The target is a DNA-binding protein from Archaea. Its binding site spans helices and loops, mixing hydrophobic side chains with polar and charged ones.

Target sequence: MREIVQEWVDKGNSDFIAAKTLASKEGLENQTGFHCQQAIEKWLKAYLIKQGEEIRKIHDLTALVIDCEKYDSAFQELEPLVEGITDFAVEFRYPGGNATPEEVQDALNKTNKVRDFLIPKIE

The binder is a 67-residue, three-helix minibinder that starts as: QELTDEELDRQEEEEVEEFAEDIKKKFGDGAFDILEEVIKALEKDDTAWNKEQAERYKRVLELLKKQ

This is the structural model for those sequences.
Amino acid sequence: MREIVQEWVDKGNSDFIAAKTLASKEGLENQTGFHCQQAIEKWLKAYLIKQGEEIRKIHDLTALVIDCEKYDSAFQELEPLVEGITDFAVEFRYPGGNATPEEVQDALNKTNKVRDFLIPKIE
Amino acid sequence: QELTDEELDRQEEEEVEEFAEDIKKKFGDGAFDILEEVIKALEKDDTAWNKEQAERYKRVLELLKKQ
Repeated sequence: MREIVQEWVDKGNSDFIAAKTLASKEGLENQTGFHCQQAIEKWLKAYLIKQGEEIRKIHDLTALVIDCEKYDSAFQELEPLVEGITDFAVEFRYPGGNATPEEVQDALNKTNKVRDFLIPKIE
Repeated sequence: QELTDEELDRQEEEEVEEFAEDIKKKFGDGAFDILEEVIKALEKDDTAWNKEQAERYKRVLELLKKQ
């Protein structure tokens, strides 16, 4: 694995550590979702960098997944997962954090599924 | 458009600062325990990136304590 690709994998793993830590705390649902989104964004960028693409300032998970599909059509399976994470992050960024514990657990589960799909394709 | 290493590092610093400010507003001094738990979780994993992130969180935590 190229050193720069590993750095982006490590960045994503760091965000997921934060997400899991925060998910155990009542009232931190918005922050949990943000870190799930950041983890997935960084893992997708790691894959694209491995494919020879330059690092860009893009946060749209669906756009990143579509870019990955140019190299491997199996990434289409991630579209509903990342759409769900994006919806979660957008809906709960406002004051008042209204995500239920069930919705937080669902976000963590989707993030796990993305990781399990993505990391073997990077390594 | 390509980001430099300095731009990427600044983005990470800003994200931690914004996160810490948000939780300080919500939880007051309760934010200190939250930040310490994230630091501890990051330090469990022995990657260079997690060490850098843990140090970034520690700097931000110390600044918050001075408020």

All structures and binding effects described here are computed, and none is measured. Each candidate makes a substitution in the incumbent, the best binder so far.

What happens with K26V, in helix 1, where the binder's lysine hydrogen-bonds to target Gln31?

Prediction: Predicted binding is essentially unchanged, and the starting design stays. Valine grazes target Gly27. The binder shifts, gaining contacts with target Lys57 while losing those with Trp8 and Lys42, changes that may offset each other.

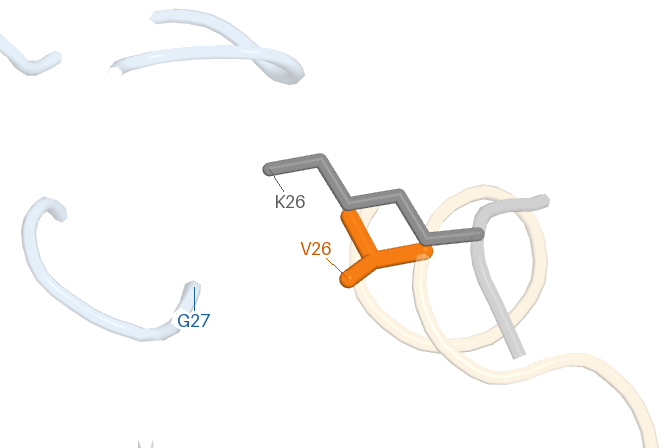
K26V beside target Gly27, with the old binder laid onto the new pose, the old side chain gray, the new one orange and target residues blue. Here and below, any dashes link polar atoms that lie close in one sampled model; some don't hold up in repeat predictions, and the text doesn't count them.

How does Q53L fare, replacing a helix 3 glutamine that brushes target Ser14?

Prediction: It ranks about the same and is not kept. Leucine packs against Ser14, but the pose moves, gaining contacts such as those with target Phe34 and losing others, apparently an even trade.

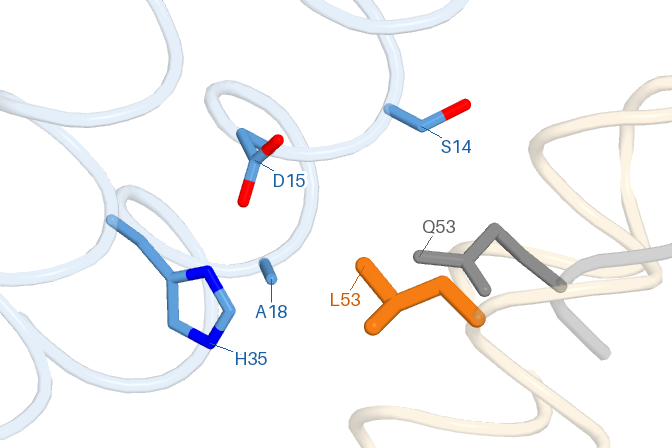
Q53L with target Ser14, Asp15, Ala18 and His35.

What if K26T puts threonine in place of the lysine that bonds to target Gln31?

Prediction: Predicted affinity falls, and no reliable pose emerges. Valine gives up the same bond without penalty, so that loss alone cannot explain it. Threonine's more polar side chain may suit the spot less well.

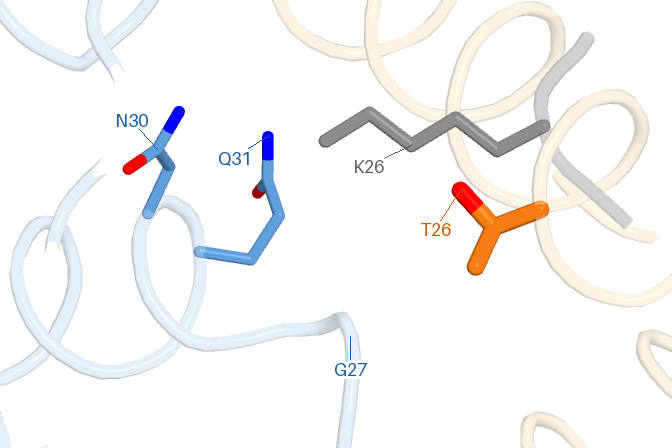
K26T with target Gly27, Asn30 and Gln31.

Binder Ile23, in helix 1, rests against target Gln31. What does I23E do?

Prediction: The candidate ranks far worse and cannot be placed on the target with confidence. A likely cause is the cost of putting a charge where a hydrophobic side chain was packed.

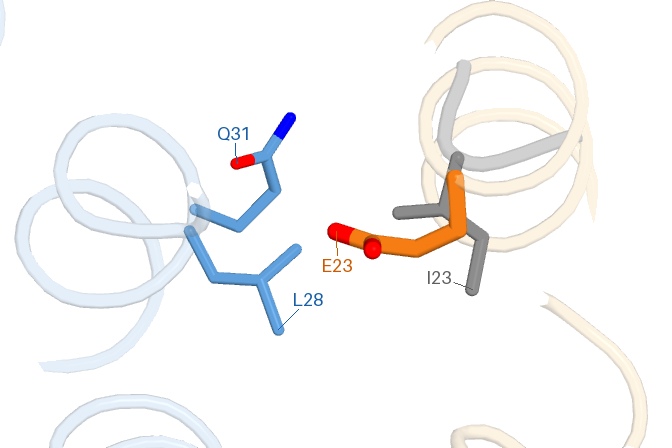
I23E laid onto the earlier pose, with target Leu28 and Gln31.

In helix 2, binder Ala41 just reaches target Ile17 and Thr21. What follows from A41M?

Prediction: Predicted binding is reduced. The pose becomes uncertain, perhaps because methionine needs more room than this gap offers.

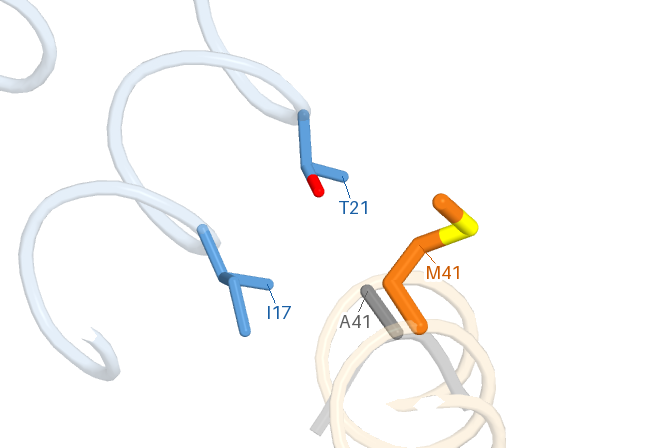
A41M with target Ile17 and Thr21.

What about D22F, at a helix 1 aspartate in faint contact with target Gln31?

Prediction: The predicted effect is negative. Phenylalanine only skims target Gly27, Leu28 and Gln31. The binder shifts, picking up target Leu22, Asp15 and His35 but losing its packing on Trp8 and salt bridges to Lys42. The ring seems to find no snug site of its own.

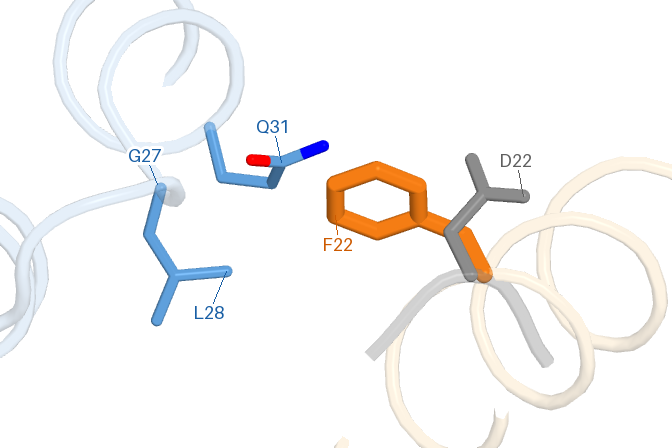
D22F with target Gly27, Leu28 and Gln31, the old binder laid onto the new pose.

Binder Leu8, early in helix 1, lies against target Trp8 and Ile55. How does L8F compare?

Prediction: It ranks worse, with no dependable bound arrangement. Both side chains are hydrophobic, which suggests that the ring's size or shape is the difficulty.

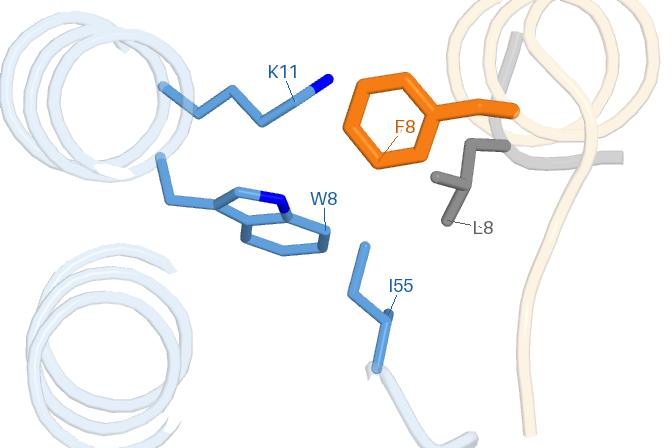
L8F laid onto the earlier pose, with target Trp8, Lys11 and Ile55.

What comes of F19Y, which adds a hydroxyl to the helix 1 ring that packs against target Leu22 and Gln31?

Prediction: Predicted affinity decreases, and the binder's placement is uncertain. Burying a hydroxyl without a hydrogen-bond partner is costly, and that may be what happens here.

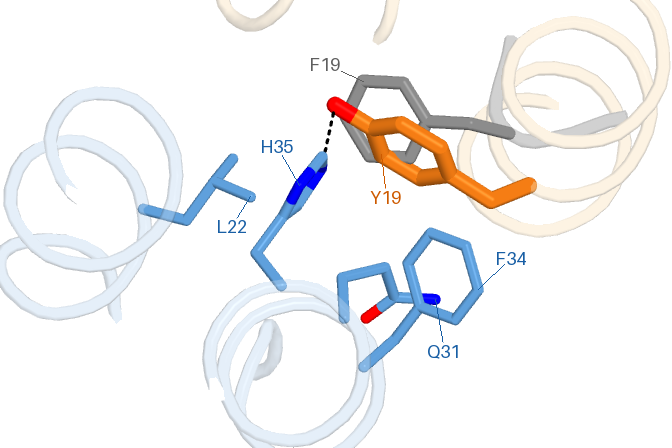
F19Y with target Leu22, Gln31, Phe34 and His35.

Binder Leu42, in helix 2, sits against target Ser14 and Ile17. What is the effect of L42Y?

Prediction: Predicted affinity holds about level, so leucine stays. Tyrosine keeps the same partners, suggesting room for a larger side chain. Elsewhere, binder Glu18 gains a salt bridge to target Arg93, without evident benefit.

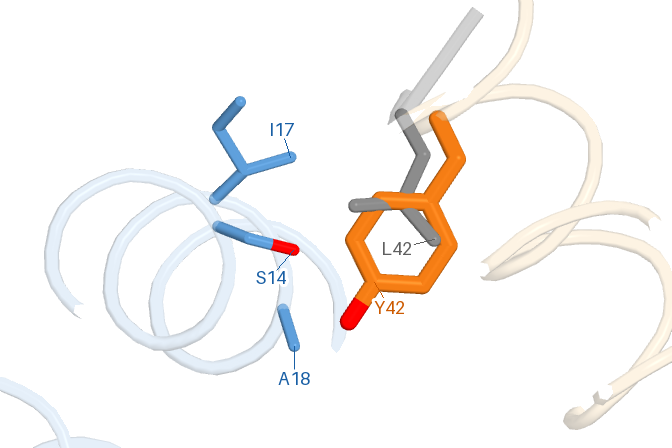
L42Y with target Ser14, Ile17 and Ala18.

And D45T, at a binder loop aspartate that grazes target Ile17?

Prediction: The candidate ranks about the same, leaving the starting design as incumbent. Threonine meets Ile17 just as lightly, and binder Leu3 gains packing against target Ile55. The aspartate's charge appears to matter little.

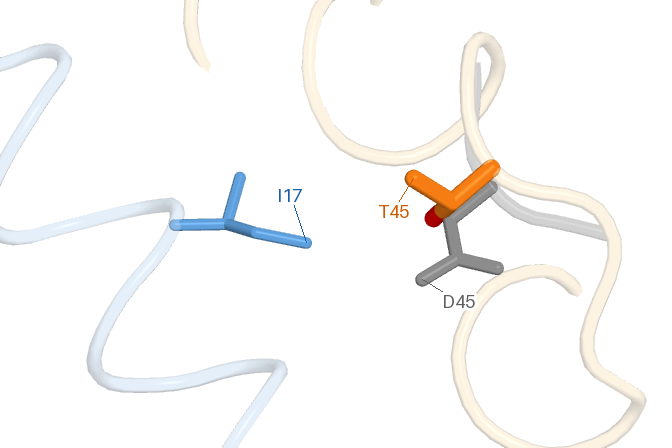
D45T with target Ile17.

Binder Trp49, in helix 3, packs against target Asp10 and Lys11. What happens when W49A cuts it to a methyl group?

Prediction: Predicted affinity rises sharply, and this candidate becomes the incumbent. Alanine still packs against both residues. Binder Val38 gains packing on target Ala18 and Leu22, and binder Glu52 forms a salt bridge with target Lys11. Meanwhile, binder Glu15 loses its bridge to target Lys42, and binder Phe19 leaves target Leu22. The bulky indole may have kept helices 2 and 3 from settling onto the target.

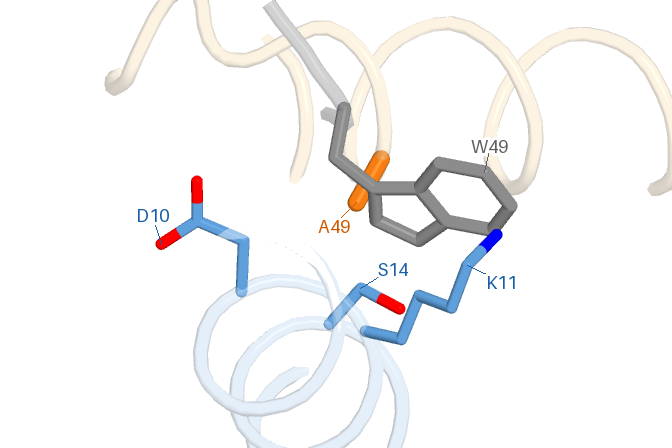
W49A with target Asp10, Lys11 and Ser14.

How does the new incumbent respond to I34Q, where a helix 2 isoleucine lies against target Lys25 and Leu28?

Prediction: Predicted binding is reduced. Glutamine keeps both contacts, and the binder gains others with target Lys57, His59 and Arg93, so the contacts do not explain the result. Possibly an amide is a poorer match for leucine and the hydrocarbon stem of lysine.

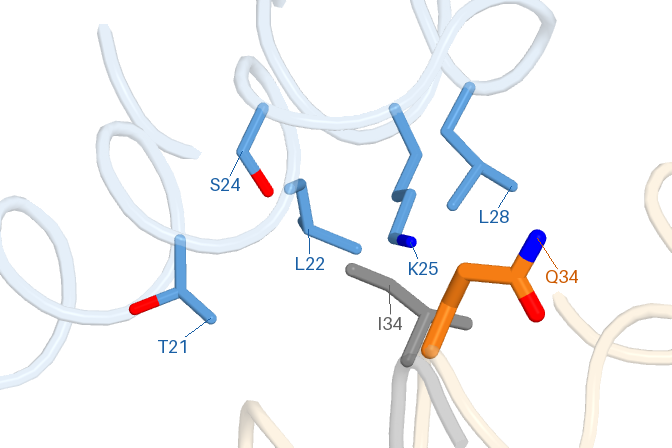
I34Q with target Thr21, Leu22, Ser24, Lys25 and Leu28.

Binder Leu61, in helix 3, has no lasting contact with the target. What does L61I do?

Prediction: It ranks better and joins W49A in the incumbent. Isoleucine makes no lasting contact either, and binder Ile34 loses its packing against target Leu28. Neither fact accounts for the gain, which might come from packing within the binder.

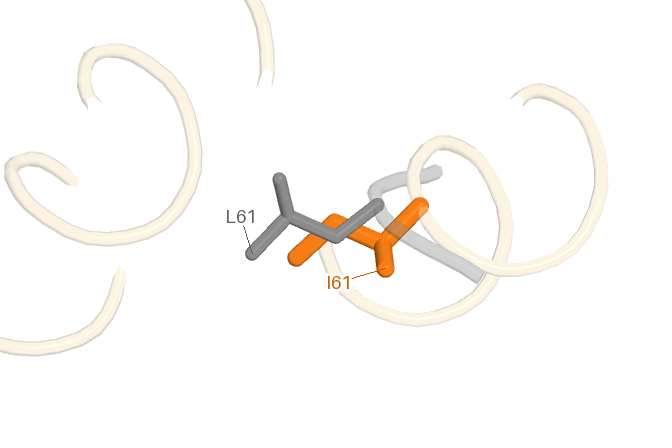
L61I, with no target residue near enough to draw.

What if E52L replaces the helix 3 glutamate that forms a salt bridge with target Lys11?

Prediction: Predicted affinity falls. Leucine only brushes Lys11, and the pose shifts. The charge pair probably helps position helix 3 in a way that a hydrophobic side chain cannot.

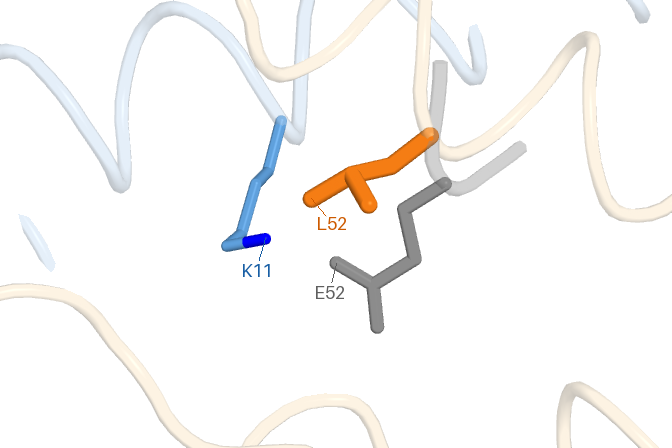
E52L with target Lys11.

Binder Glu18, in helix 1, has no consistent target partner in the incumbent. How does the shorter acid of E18D fare?

Prediction: Predicted binding is essentially unchanged, and the substitution is not kept. Aspartate finds no regular partner either.

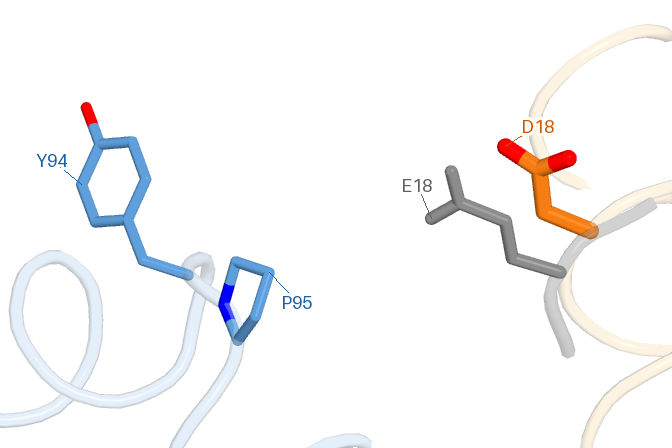
E18D with target Tyr94 and Pro95.

What about E18A, which removes the charge from that same unpartnered position?

Prediction: The predicted effect is about neutral, and the incumbent stands. Alanine also lacks a persistent target contact. Taken together, these candidates suggest that neither length nor charge matters much here.

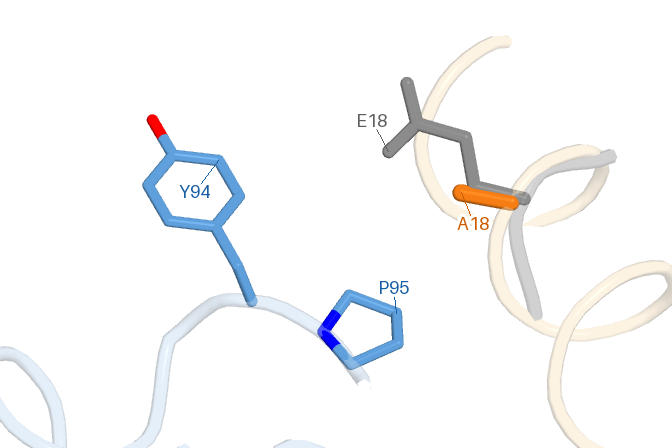
E18A with target Tyr94 and Pro95.

Near the start of helix 1, binder Asp5 forms a salt bridge with target Lys57. What follows from D5A?

Prediction: Predicted affinity decreases. Alanine holds no contact with the target. Binder Ile34 regains target Leu28, but binder Gln53 and Tyr57 lose their packing against target Ser14 and Ala18, respectively. The salt bridge may steady the interface well beyond its own neighborhood.

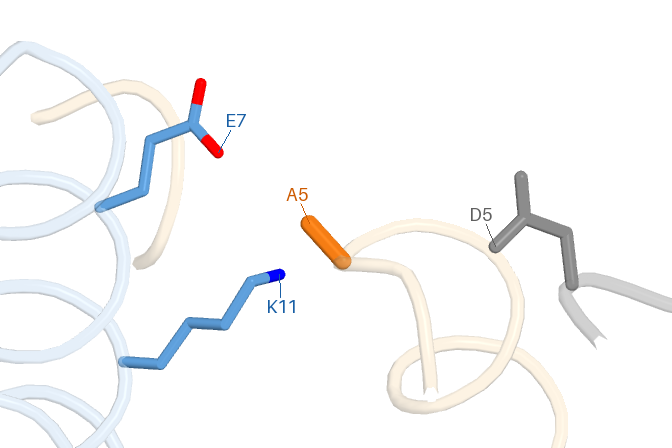
D5A with target Glu7 and Lys11, the old binder laid onto the new pose.

Binder Asp22 now lightly touches target Leu28, Asn30 and Pro95. How does D22H compare?

Prediction: Predicted binding is improved, and the substitution is kept. Histidine hydrogen-bonds to the backbone of target Gly27, while binder Lys26 loses the bond it had come to make there. Binder Leu3 gains a backbone-to-backbone hydrogen bond with target Lys57, and binder Gln11 bonds to target His59. Phenylalanine ranks worse at this position, so hydrogen bonding seems a likelier explanation than the ring alone, although D22F was made in the starting design.

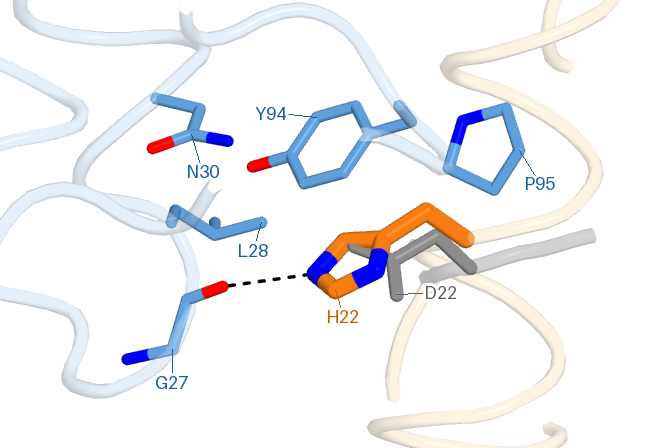
D22H with target Gly27, Leu28, Asn30, Tyr94 and Pro95.

The best design overall carries W49A, L61I and D22H. It ranks far better than the start, and its interface is predicted with confidence.

Final sequence: QELTDEELDRQEEEEVEEFAEHIKKKFGDGAFDILEEVIKALEKDDTAANKEQAERYKRVIELLKKQ

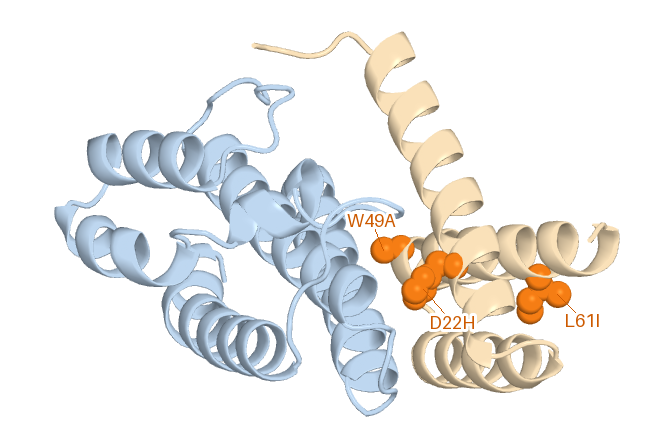
The whole final complex, with the target pale blue, the binder pale orange and the side chains that differ from the start as orange spheres.

What, then, does this target want from a binder? The predictions favor a hydrophobic center. Binder Phe19 lies against target Gln31, and binder Ile23, Phe27 and Ile34 gather around target Leu28. Binder Val38 and Leu42 cover the target helix from Ser14 to Leu22. Small side chains are favored at binder position 41 and especially at 49, where alanine faces target Asp10 and Lys11.

Around that center, the predictions favor matched polar partners: acids at binder positions 5 and 52 for target Lys57 and Lys11, and histidine at binder position 22 for the backbone of target Gly27. In the final model, binder Glu37 also pairs with target Lys25, binder Gln53 bonds to target Ser14 and Asp15, and binder Tyr57 bonds to target His35, though no candidate shows these bonds to be necessary. Away from the interface, isoleucine is preferred to leucine at binder position 61.

The predictions argue against giving the binder a charge at 23, a polar group at 19 or 34, threonine at 26, phenylalanine at 8 or 22, or bulk at 41 and 49, and against removing the acids at 5 and 52. Binder positions 18, 42 and 45 tolerate the substitutions tried, with no clear predicted gain.